Reading a binder interface, one mutation at a time

Start with an arginine. It stands on the target where a strand gives way to a loop, with a lysine just before it and two glycines just after. It is long and positively charged, while the glycines leave the protein backbone bare. A binder that settles here has to deal with both charge and exposed backbone, and also with the greasy strand nearby.

The target is a glyoxalase-like domain-containing protein from Chryseolinea, and the binder is a minibinder of 80 residues. Nothing below is measured: the structures are modelled, and the effect of each mutation is inferred from how a structure-predicting model judges the interface.

Target sequence: MQMKQREWLPIPVLNCGPLEQTFLFWENLGFTKTYSQKSPYQYGVMRRGDYEIHFHGAKDSATGVTCLMIVTGVESIHAEFTKRLKQFYGKVSSAGVPRISRMKPGQTRFTVVDPSHNAVIFIKRGGEDHEVYTNADRKELTPLQKSLALAIRLRDLKLDYPASSKVISNGLRKARDEKSIDFARALHVKADLALLMHDVDLQQTTLAELAKVHLTIEEQERLKKEFSV
Starting binder, the first parent sequence: DDIEDAIEDALSLLKEILPYIPDGNHQLDFLFIGKDGKIKGVVIIRAKVKDDKVEVEDVDAPAKSYDESNVMVVIRKLKS

Backbone model:
């Protein structure tokens, strides 16, 4: 009888910030905690089925780790998660940390960001999300609108926050005289990226700049709706 | 062959999720998950990604795949 040469069960190791808050978040989404410690370093284990997701408190894990969940029932999972998060947190946001993204009509994916800033993308297997697969030569976009579209793709699809921040900052610099709702949208994106990157000074500076943008009441209400679930 | 099927499934999924992979060198671990929540198969792919194009450098399939509905993909950016 020949033994199998190997059986490998890869274990994703995600960032650990506030461990207890992170565990509660995932427990409310149907995961089970099987281990936790605070000393000598923060570490946690969450289980669903036979696989585990680990949380490690190491600094300078310089490389990004992305976790994708390719599922067949993405819309029902999104509805379940939204319901559970509303019950636990009272409100559910599509911005800030933690968050759950909206699912617009035609979208086949959503993202959850946990209290430790981990992002997990849930994707409908075999789905065709035109926003994801369409080259955005959306003719007649301003340079700032093109920067916004690219930065949002980098943030939401690629989870590449530094590249997204560079793109949006460059767009803002080139459009510094524009004083428009799109300028405010770009500042909102930049501030959100600063939060996601743990850059408190950048976030505060960006929010202060946003407060100086003169928007009509209609524009302010439109922005408020765009950033709620 | 279950291993060949798992590799074909993982390569097909790689193309499907390519827009979610940033530029760089990556290790992608495809964990095929059965309805009972158990991992039924694993395929590990090393690939270079640039501008939403992928070049596969290595494929390792240490476990077989079943007809699974869910896949967990862990993407690790490699130092280049």
């Amino acid at each position: 009888m020949q033994m199998k040469q190997r059986e490998w069960l890869p274990i994703p190791v995600l960032n650990c910030g506030p461990l207890e808050q992170t565990f509660l978040f995932w427990e409310n989404l149907g995961f089970t905690k099987t281990y936790s410690q605070k000393s000598p370093y923060q570490y946690g284990v969450m289980r669903r089925g036979d696989y585990e997701i680990h949380f490690h408190g190491a600094k300078d894990s310089a490389t990004g780790v992305t976790c994708l969940m390719i599922v067949t029932g993405v819309e029902s999972i999104h509805a379940e998660f939204t319901k559970r998060l509303k019950q636990f947190y009272g409100k559910v946001s599509s911005a800030g940390v933690p968050r759950i993204s909206r699912m617009k009509p035609g979208q086949t994916r959503f993202t959850v960001v946990d209290p430790s800033h981990n992002a997990v993308i849930f994707i409908k297997r075999g789905g065709e999300d035109h926003e994801v697969y369409t080259n955005a030569d959306r003719k007649e976009l301003t340079p700032l609108q093109k920067s916004l579209a690219l930065a949002i793709r980098l943030r939401d699809l690629k989870l590449d926050y530094p590249a997204s921040s560079k793109v949006i900052s460059n767009g803002l610099r080139k459009a510094r005289d524009e004083k428009s709702i799109d300028f405010a949208r770009a500042l909102h994106v930049k501030a959100d990226l600063a939060l996601l990157m743990h850059d408190v000074d950048l976030q505060q500076t960006t929010l202060a700049e946003l407060a100086k943008v003169h928007l009509t009441i209609e524009e302010q209400e439109r922005l408020k709706k765009e950033f709620s679930v | 062959d279950d291993i060949e099927d798992a590799i074909e499934d993982a390569l097909s999924l790689l193309k499907e999720i390519l827009p979610y992979i940033p530029d760089g060198n990556h290790q992608l671990d495809f964990l095929f998950i059965g309805k009972d929540g158990k991992i039924k198969g694993v395929v590990i792919i090393r690939a270079k990604v640039k501008d939403d194009k992928v070049e596969v450098e290595d494929v390792d399939a240490p476990a077989k795949s079943y007809d699974e509905s869910n896949v967990m993909v862990v993407i690790r950016k490699l130092k280049s």

The arginine is the target's Arg125. In the starting model, the binder's first helix lies near it and reaches target residues Ile121, Ile123, Val132, Tyr133 and Leu157. The binder's fourth strand pairs, backbone to backbone, with the target strand running from Gly64 to Ile70. Other binder strands and loops meet target residues Leu9, Pro10, Asp50 and Tyr51. For each mutant, try to guess the answer before reading on.

What happens with D29H/S69E, one mutation in the binder's first strand and one at the start of its fourth? The calculation strongly disfavors the pair, and the parent sequence stays. Asp29 packs on the target's Pro10, and Ser69 only grazes Ile70 and Arg125. For the mutant the model finds no placement it trusts, so new contacts cannot be read. Glutamate is bulkier than serine and may crowd its spot, but the two mutations are not separated.

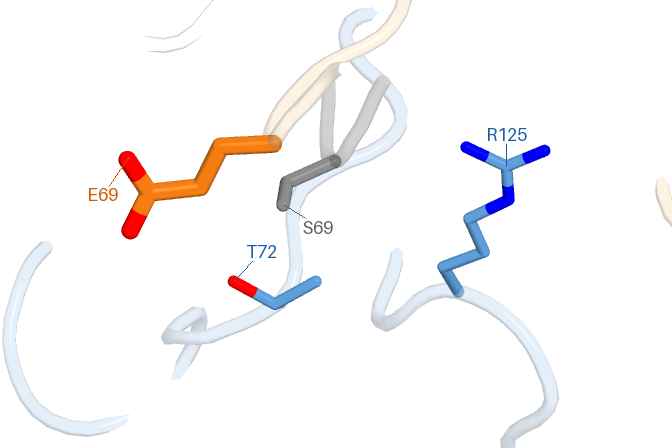
S69E laid onto the parent's pose, with the old side chain in gray, the new one in orange and the target's Thr72 and Arg125 in blue. In every panel, a dashed line is a polar contact in that particular model; the text counts only contacts that most of the models share.

What does E16R/G37I do, with one mutation in the binder's first helix and the other in a loop? Predicted affinity drops sharply, so neither mutation is kept. The Glu16 side chain hydrogen-bonds to the backbone of the target's Gly126, while its own backbone bonds to Tyr133. Gly37 pairs with Asp50 through backbone alone. The mutant has no dependable pose. Arginine would bring positive charge close to Lys124 and Arg125, a likely drawback, though G37I may share the blame.

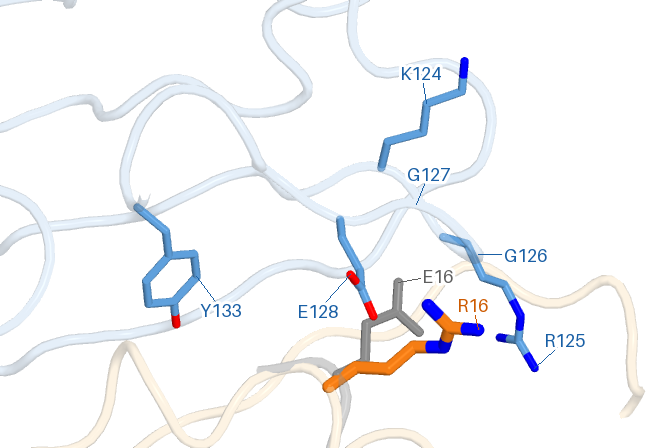
E16R beside the target's Lys124, Arg125, Gly126 and Tyr133.

Can the loop residue Glu68 become leucine, as E68L? This single mutation is expected to reduce affinity by a large margin, and the parent sequence is unchanged. Glu68 makes only glancing contact with the target's Arg125, yet with leucine the model no longer commits to a binding pose. A plausible reason is polarity: leucine puts a greasy side chain where a charged one stood.

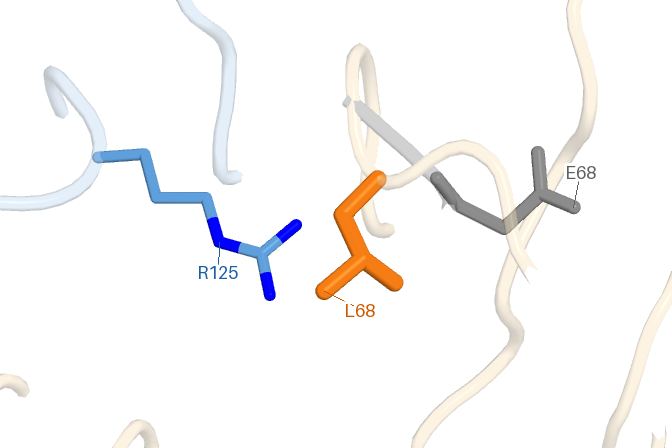
E68L laid onto the parent's pose, near the target's Arg125.

How does E16Q/K77R fare, pairing a helix mutation with one near the end of the fourth strand? The predicted effect is positive, and both mutations pass into the new parent sequence. The Gln16 side chain now hydrogen-bonds to the backbone of both Lys124 and Gly126 and packs against Gly126; its backbone bond to Tyr133 remains. Residue 77 keeps its backbone pairing with Gly64. Glutamine, polar but uncharged, probably suits this exposed backbone, although the pair was tested together.

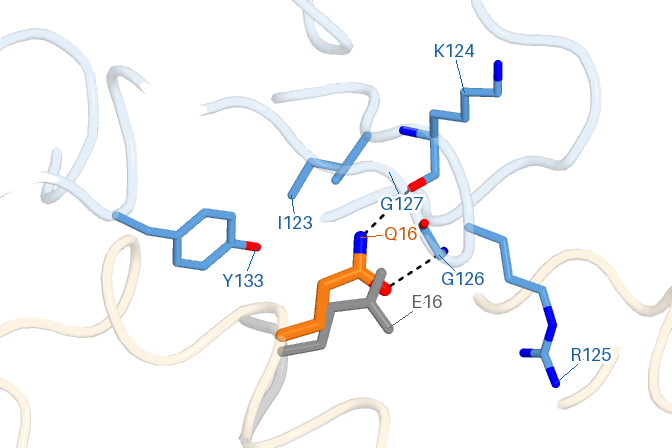
E16Q beside the target's Lys124, Arg125, Gly126 and Tyr133.

What follows from P19F/M72W, which puts larger aromatic residues in the first helix and the fourth strand? The modelled interaction gets much weaker, and the parent sequence carries on without them. Pro19 packs on the target's Val132 and Tyr133, and Met72 sits among Pro12, Tyr51, Cys67 and Met69. The mutant gives no reliable pose to compare. Both new side chains are bulkier, so crowding is a reasonable guess, but the result cannot be assigned to either.

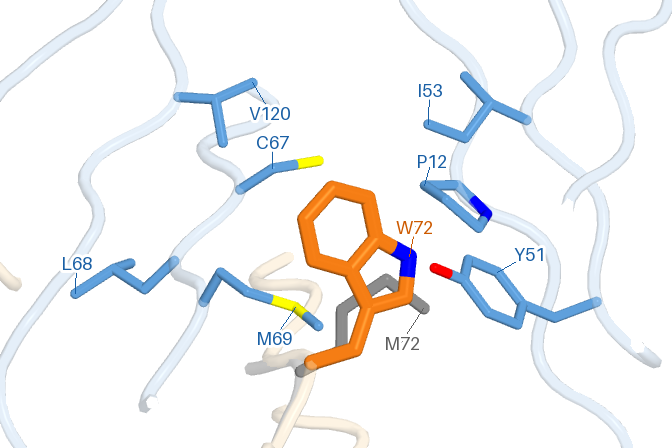
M72W among the target's Pro12, Tyr51, Cys67 and Met69.

Does it matter if Ile17, in the first helix, becomes leucine, as I17L? It does: this mutation is heavily disfavored by the calculation and is dropped. Strikingly, residue 17 packs on the target's Leu68 and Ile70 both before and after. The losses are at its neighbors: Gln16 gives up its backbone bond to Tyr133, Tyr20 its packing on Val132, and Asn70 a hydrogen bond to the backbone of Thr72. Leucine is as greasy as isoleucine but branches differently, so shape is the likelier issue.

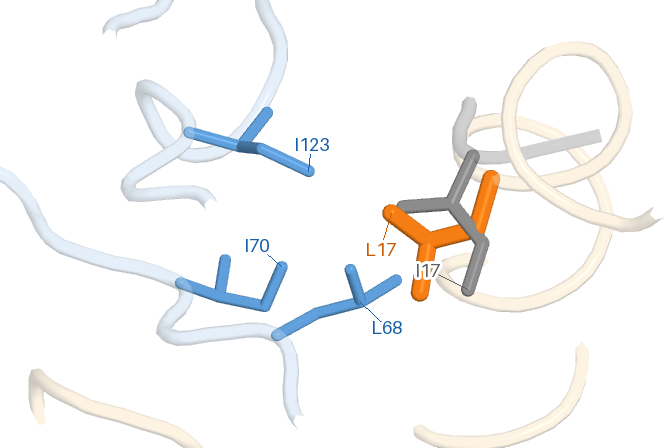
I17L against the target's Leu68 and Ile70.

And F32E/I75Y, with one mutation in the first strand and one in the fourth? Predicted affinity falls a long way, leaving the parent sequence as it was. Phe32 has no steady contact with the target. Ile75 packs on Leu68 and pairs with Thr66 through its backbone. The mutant's pose is too uncertain to interpret. Tyrosine is larger than isoleucine and may not fit against Leu68, but the new charge at position 32 could matter just as much.

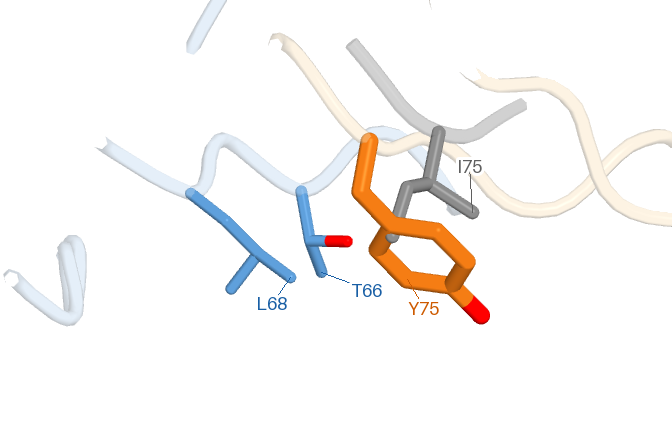
I75Y laid onto the parent's pose, near the target's Thr66 and Leu68.

What if loop residue 68 becomes lysine instead, as E68K? This one is favored by the calculation, and Lys68 joins the parent sequence. Where Glu68 had no steady contact, Lys68 packs on the target's Arg125, and the backbone of the binder's Ile39 gains a hydrogen bond to Arg6. Two positive charges now sit close together, which should count against the mutation. Lysine's long side chain may repay that through packing, so the contacts explain the gain only in part.

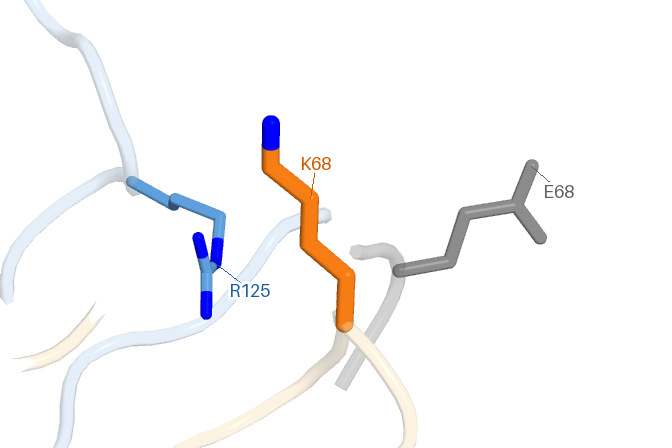
E68K near the target's Arg125, with the old binder laid onto the new pose.

How does Y20I/F32Y turn out, changing an aromatic residue in the first helix and another in the first strand? It is expected to reduce affinity greatly, and it goes no further. Tyr20 packs on five target residues: Arg109, Ile121, Ile123, Val132 and Leu157. Ile20 keeps only Ile121. The backbone bonds from Leu18 and Ile21 to Lys158 also vanish, while Tyr32 just brushes Arg125. Isoleucine is smaller and lacks the aromatic ring, which probably explains much of the lost contact.

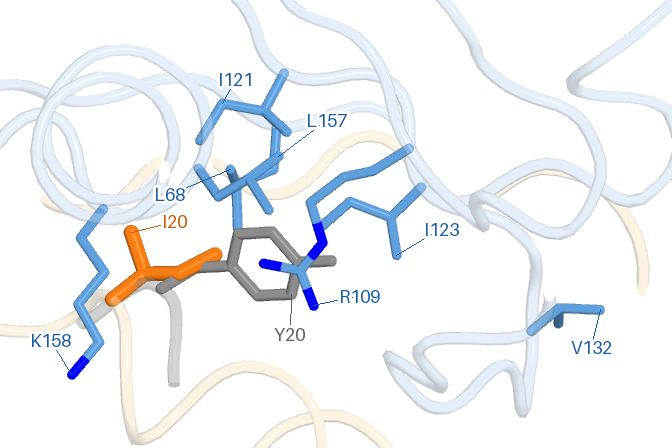
Y20I beside the target's Arg109, Ile121, Ile123, Val132 and Leu157.

What does Q16E/R77K do, restoring the starting residues at both positions? The predicted effect is strongly negative, so Gln16 and Arg77 remain in the parent sequence. Glu16 still hydrogen-bonds to the backbone of Gly126 but loses the bond to Lys124, the packing on Gly126 and its own backbone bond to Tyr133. Lys77 does pair with Gly64. This hints that position 16 matters more, perhaps because a neutral side chain fits better there, but the mutant does not isolate it.

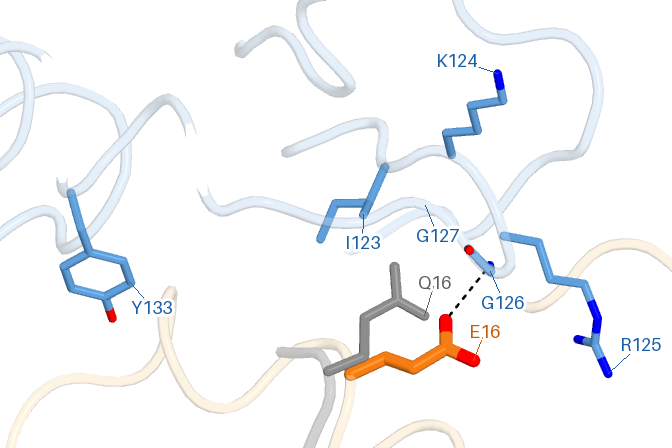
Q16E beside the target's Lys124, Arg125, Gly126 and Tyr133.

Will P19K/I21L, at the end of the first helix and in the loop after it, be tolerated? The modelled interaction weakens severely, and the parent sequence holds. Both residues keep their backbone hydrogen bonds to the target's Lys158, but position 19 no longer packs on Val132 and Tyr133. Charged lysine is probably a poor stand-in for nonpolar proline against those two, though I21L came along with it.

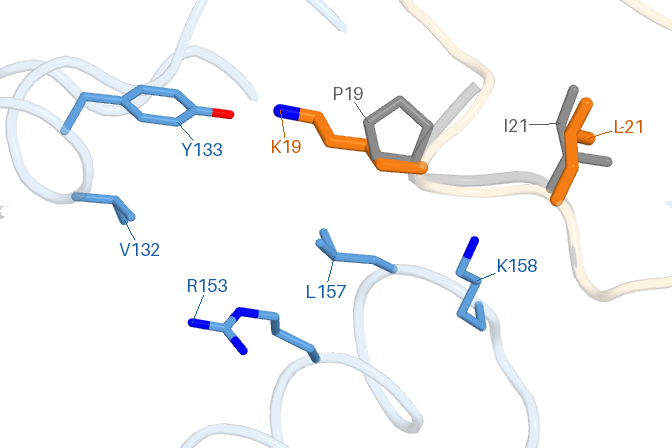
P19K and I21L beside the target's Val132, Tyr133 and Lys158.

What about D9F/P19N, two mutations in the first helix? Predicted affinity decreases by a wide margin, and neither is adopted. In the parent sequence Asp9 forms a salt bridge with the target's Arg125, and Pro19 covers Val132 and Tyr133. The mutant yields no trustworthy pose. Phenylalanine cannot supply the negative charge that Arg125 meets at position 9, a likely cost, but P19N could be equally responsible.

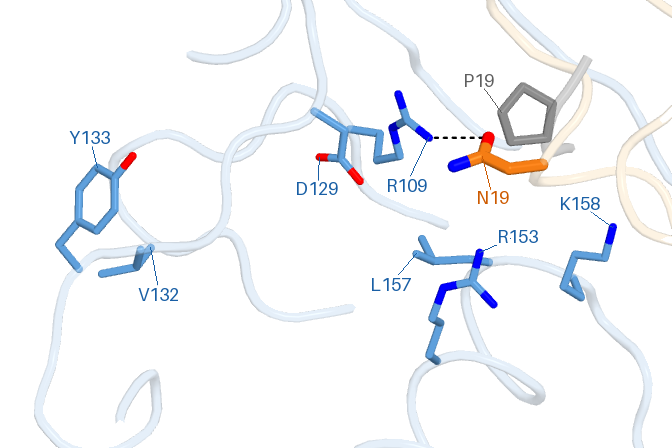
P19N beside the target's Val132, Tyr133, Leu157 and Lys158.

Does E4K, which reverses a charge early in the first helix, change anything? Hardly: predicted affinity is about the same, and the parent sequence is kept. Residue 4 has no steady contact with the target as either glutamate or lysine. Elsewhere, Arg77 begins to pack on Gly64 while Asp52 loses its salt bridge with Arg153. With no direct contact at stake, a near-neutral outcome is unsurprising.

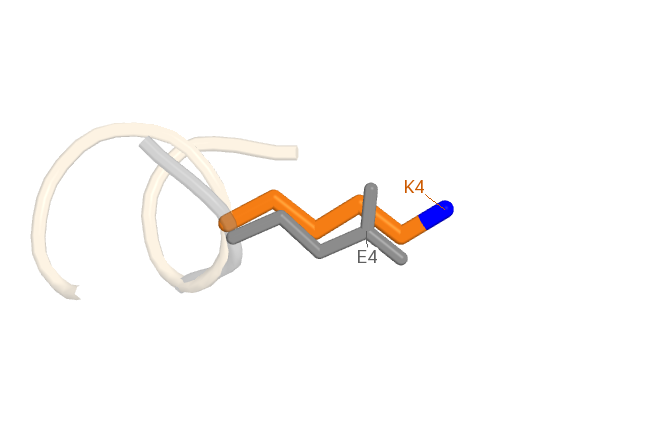
E4K, with no target residue close enough to be drawn.

What happens when Pro19 alone becomes aspartate, as P19D? The calculation rejects it by a large margin, and proline stays. Here no second mutation clouds the reading. The parent's packing on Val132 and Tyr133 and its backbone bond to Lys158 cannot be traced in the mutant, because the model settles on no clear pose. A charged side chain facing a mostly greasy patch is a plausible cause.

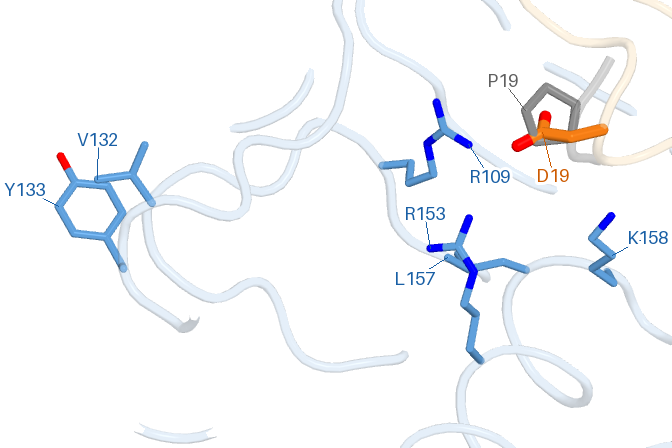
P19D beside the target's Val132, Tyr133, Arg153 and Lys158.

How does L13K/Y20F do, with both mutations in the first helix? Affinity is predicted to suffer badly, and the parent sequence is retained. Leu13 packs on the target's Ile70 and Arg125, and Tyr20 fills the pocket of contacts described earlier. No confident arrangement emerges for the mutant. Lysine places a charge where a greasy side chain met Ile70, which probably hurts; whether losing tyrosine's hydroxyl also matters cannot be told from this pair.

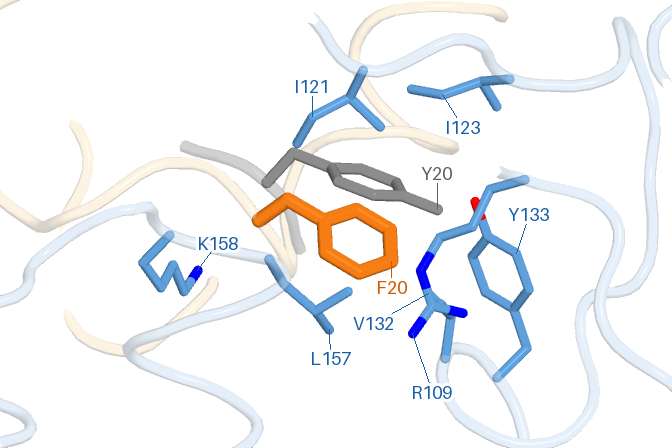
Y20F laid onto the parent's pose, beside the target's Arg109, Ile121, Ile123, Val132 and Leu157.

Is F32Y/R77K, with one mutation in the first strand and one in the fourth, any different from the parent sequence? Barely: the prediction is about level, so the parent stays. Tyr32 lightly touches the target's Arg125. Lys77 pairs with Gly64 and packs on it, while Ile39 loses its backbone bond to Arg6. Lysine and arginine are both long and positive, which may be why they interchange here. Unless the two effects cancel, it also suggests that neither mutation was the main problem in its earlier, strongly disfavored pairing.

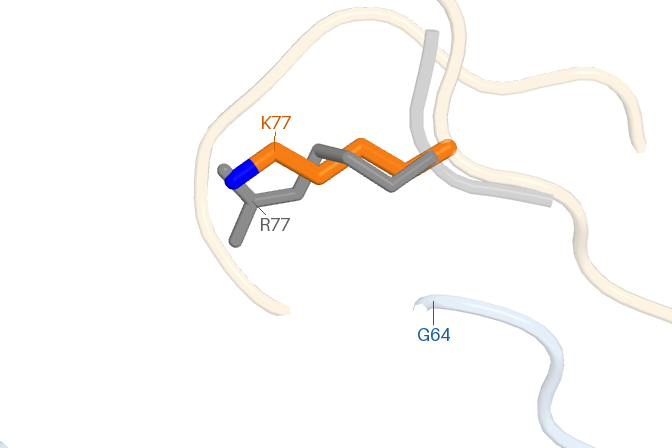
R77K near the target's Gly64.

Can isoleucine replace proline at position 19, as P19I? It is predicted to weaken binding, plainly though less drastically than aspartate did, and it is not kept. Ile19 still packs on Tyr133 and holds its backbone bond to Lys158, but it trades Val132 for Leu157. Ile39 loses contacts with Arg6 and Tyr51, and Asp52 its salt bridge with Arg153. Isoleucine is nonpolar too, so polarity is not the reason, and the contacts do not single out another.

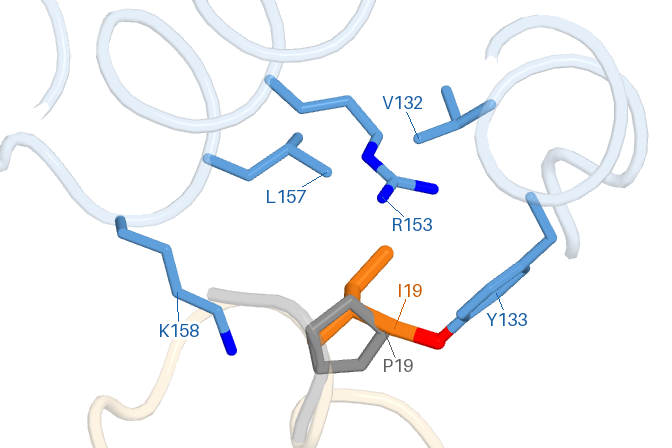
P19I beside the target's Val132, Tyr133, Leu157 and Lys158.

What does D5L/D58S bring, removing one negative charge from the first helix and another from the third strand? The modelled interaction gets stronger, and both mutations enter the parent sequence. Neither position has a steady contact with the target before or after, and the only listed change is the loss of the backbone bond from Ile39 to Arg6. The contacts therefore do not explain the gain, nor which mutation earns it.

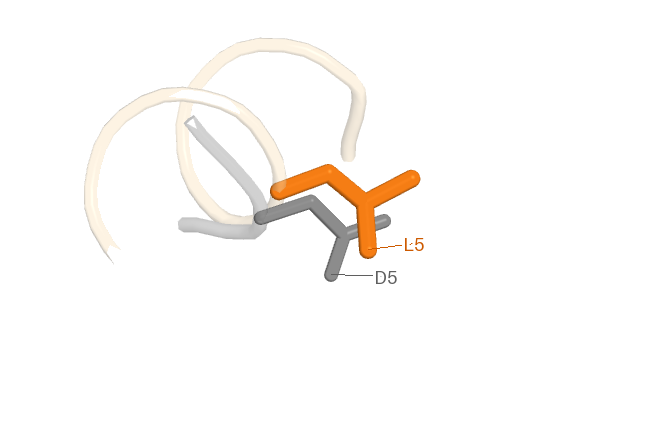
D5L, with no target residue close enough to be drawn.

That parent sequence is the best of the series. It carries D5L, E16Q, D58S, E68K and K77R, and its predicted affinity is far above that of the starting binder.

Final binder sequence: DDIELAIEDALSLLKQILPYIPDGNHQLDFLFIGKDGKIKGVVIIRAKVKDDKVEVESVDAPAKSYDKSNVMVVIRRLKS

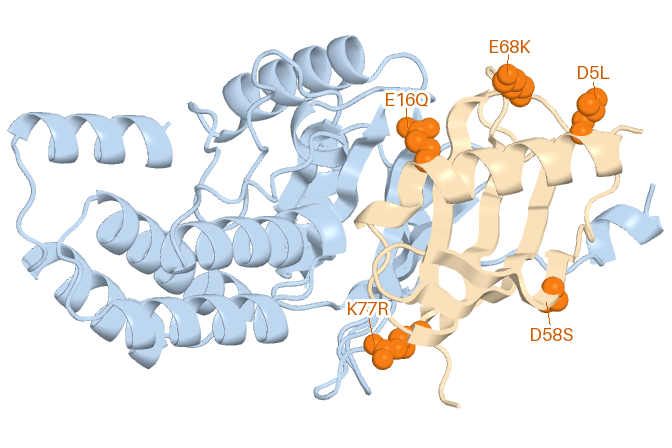
The whole final complex, with the target in pale blue, the binder in pale orange and the side chains that differ from the start as orange spheres.

So what does this target want from a binder? Along the first helix, the predictions favor a neutral, hydrogen-bonding glutamine at position 16, facing the backbone of the target's Lys124 and Gly126; glutamate and arginine fare worse, though always with a partner mutation. At position 17 they favor isoleucine over leucine, a clean single comparison. Position 19 wants proline against Val132 and Tyr133: aspartate and isoleucine fail alone, and phenylalanine, lysine and asparagine fail in pairs. Tyrosine at 20 has the widest contacts, and neither isoleucine nor phenylalanine replaces it in the pairs tried. Leucine at 13 and aspartate at 9, which meets Arg125, also look worth keeping, on paired evidence only.

In the loop before the fourth strand, position 68 favors lysine over glutamate and disfavors leucine, each tested alone. Along the strand, methionine at 72 and isoleucine at 75 make greasy contacts, and the larger aromatics tried there appear only in failing pairs. Position 77 seems to accept lysine or arginine.

What the predictions advise avoiding is charge against the greasy patches, extra bulk in the paired strand, and the assumption that similar residues are interchangeable. Changes away from the interface can also shift the prediction, for reasons the contacts do not reveal.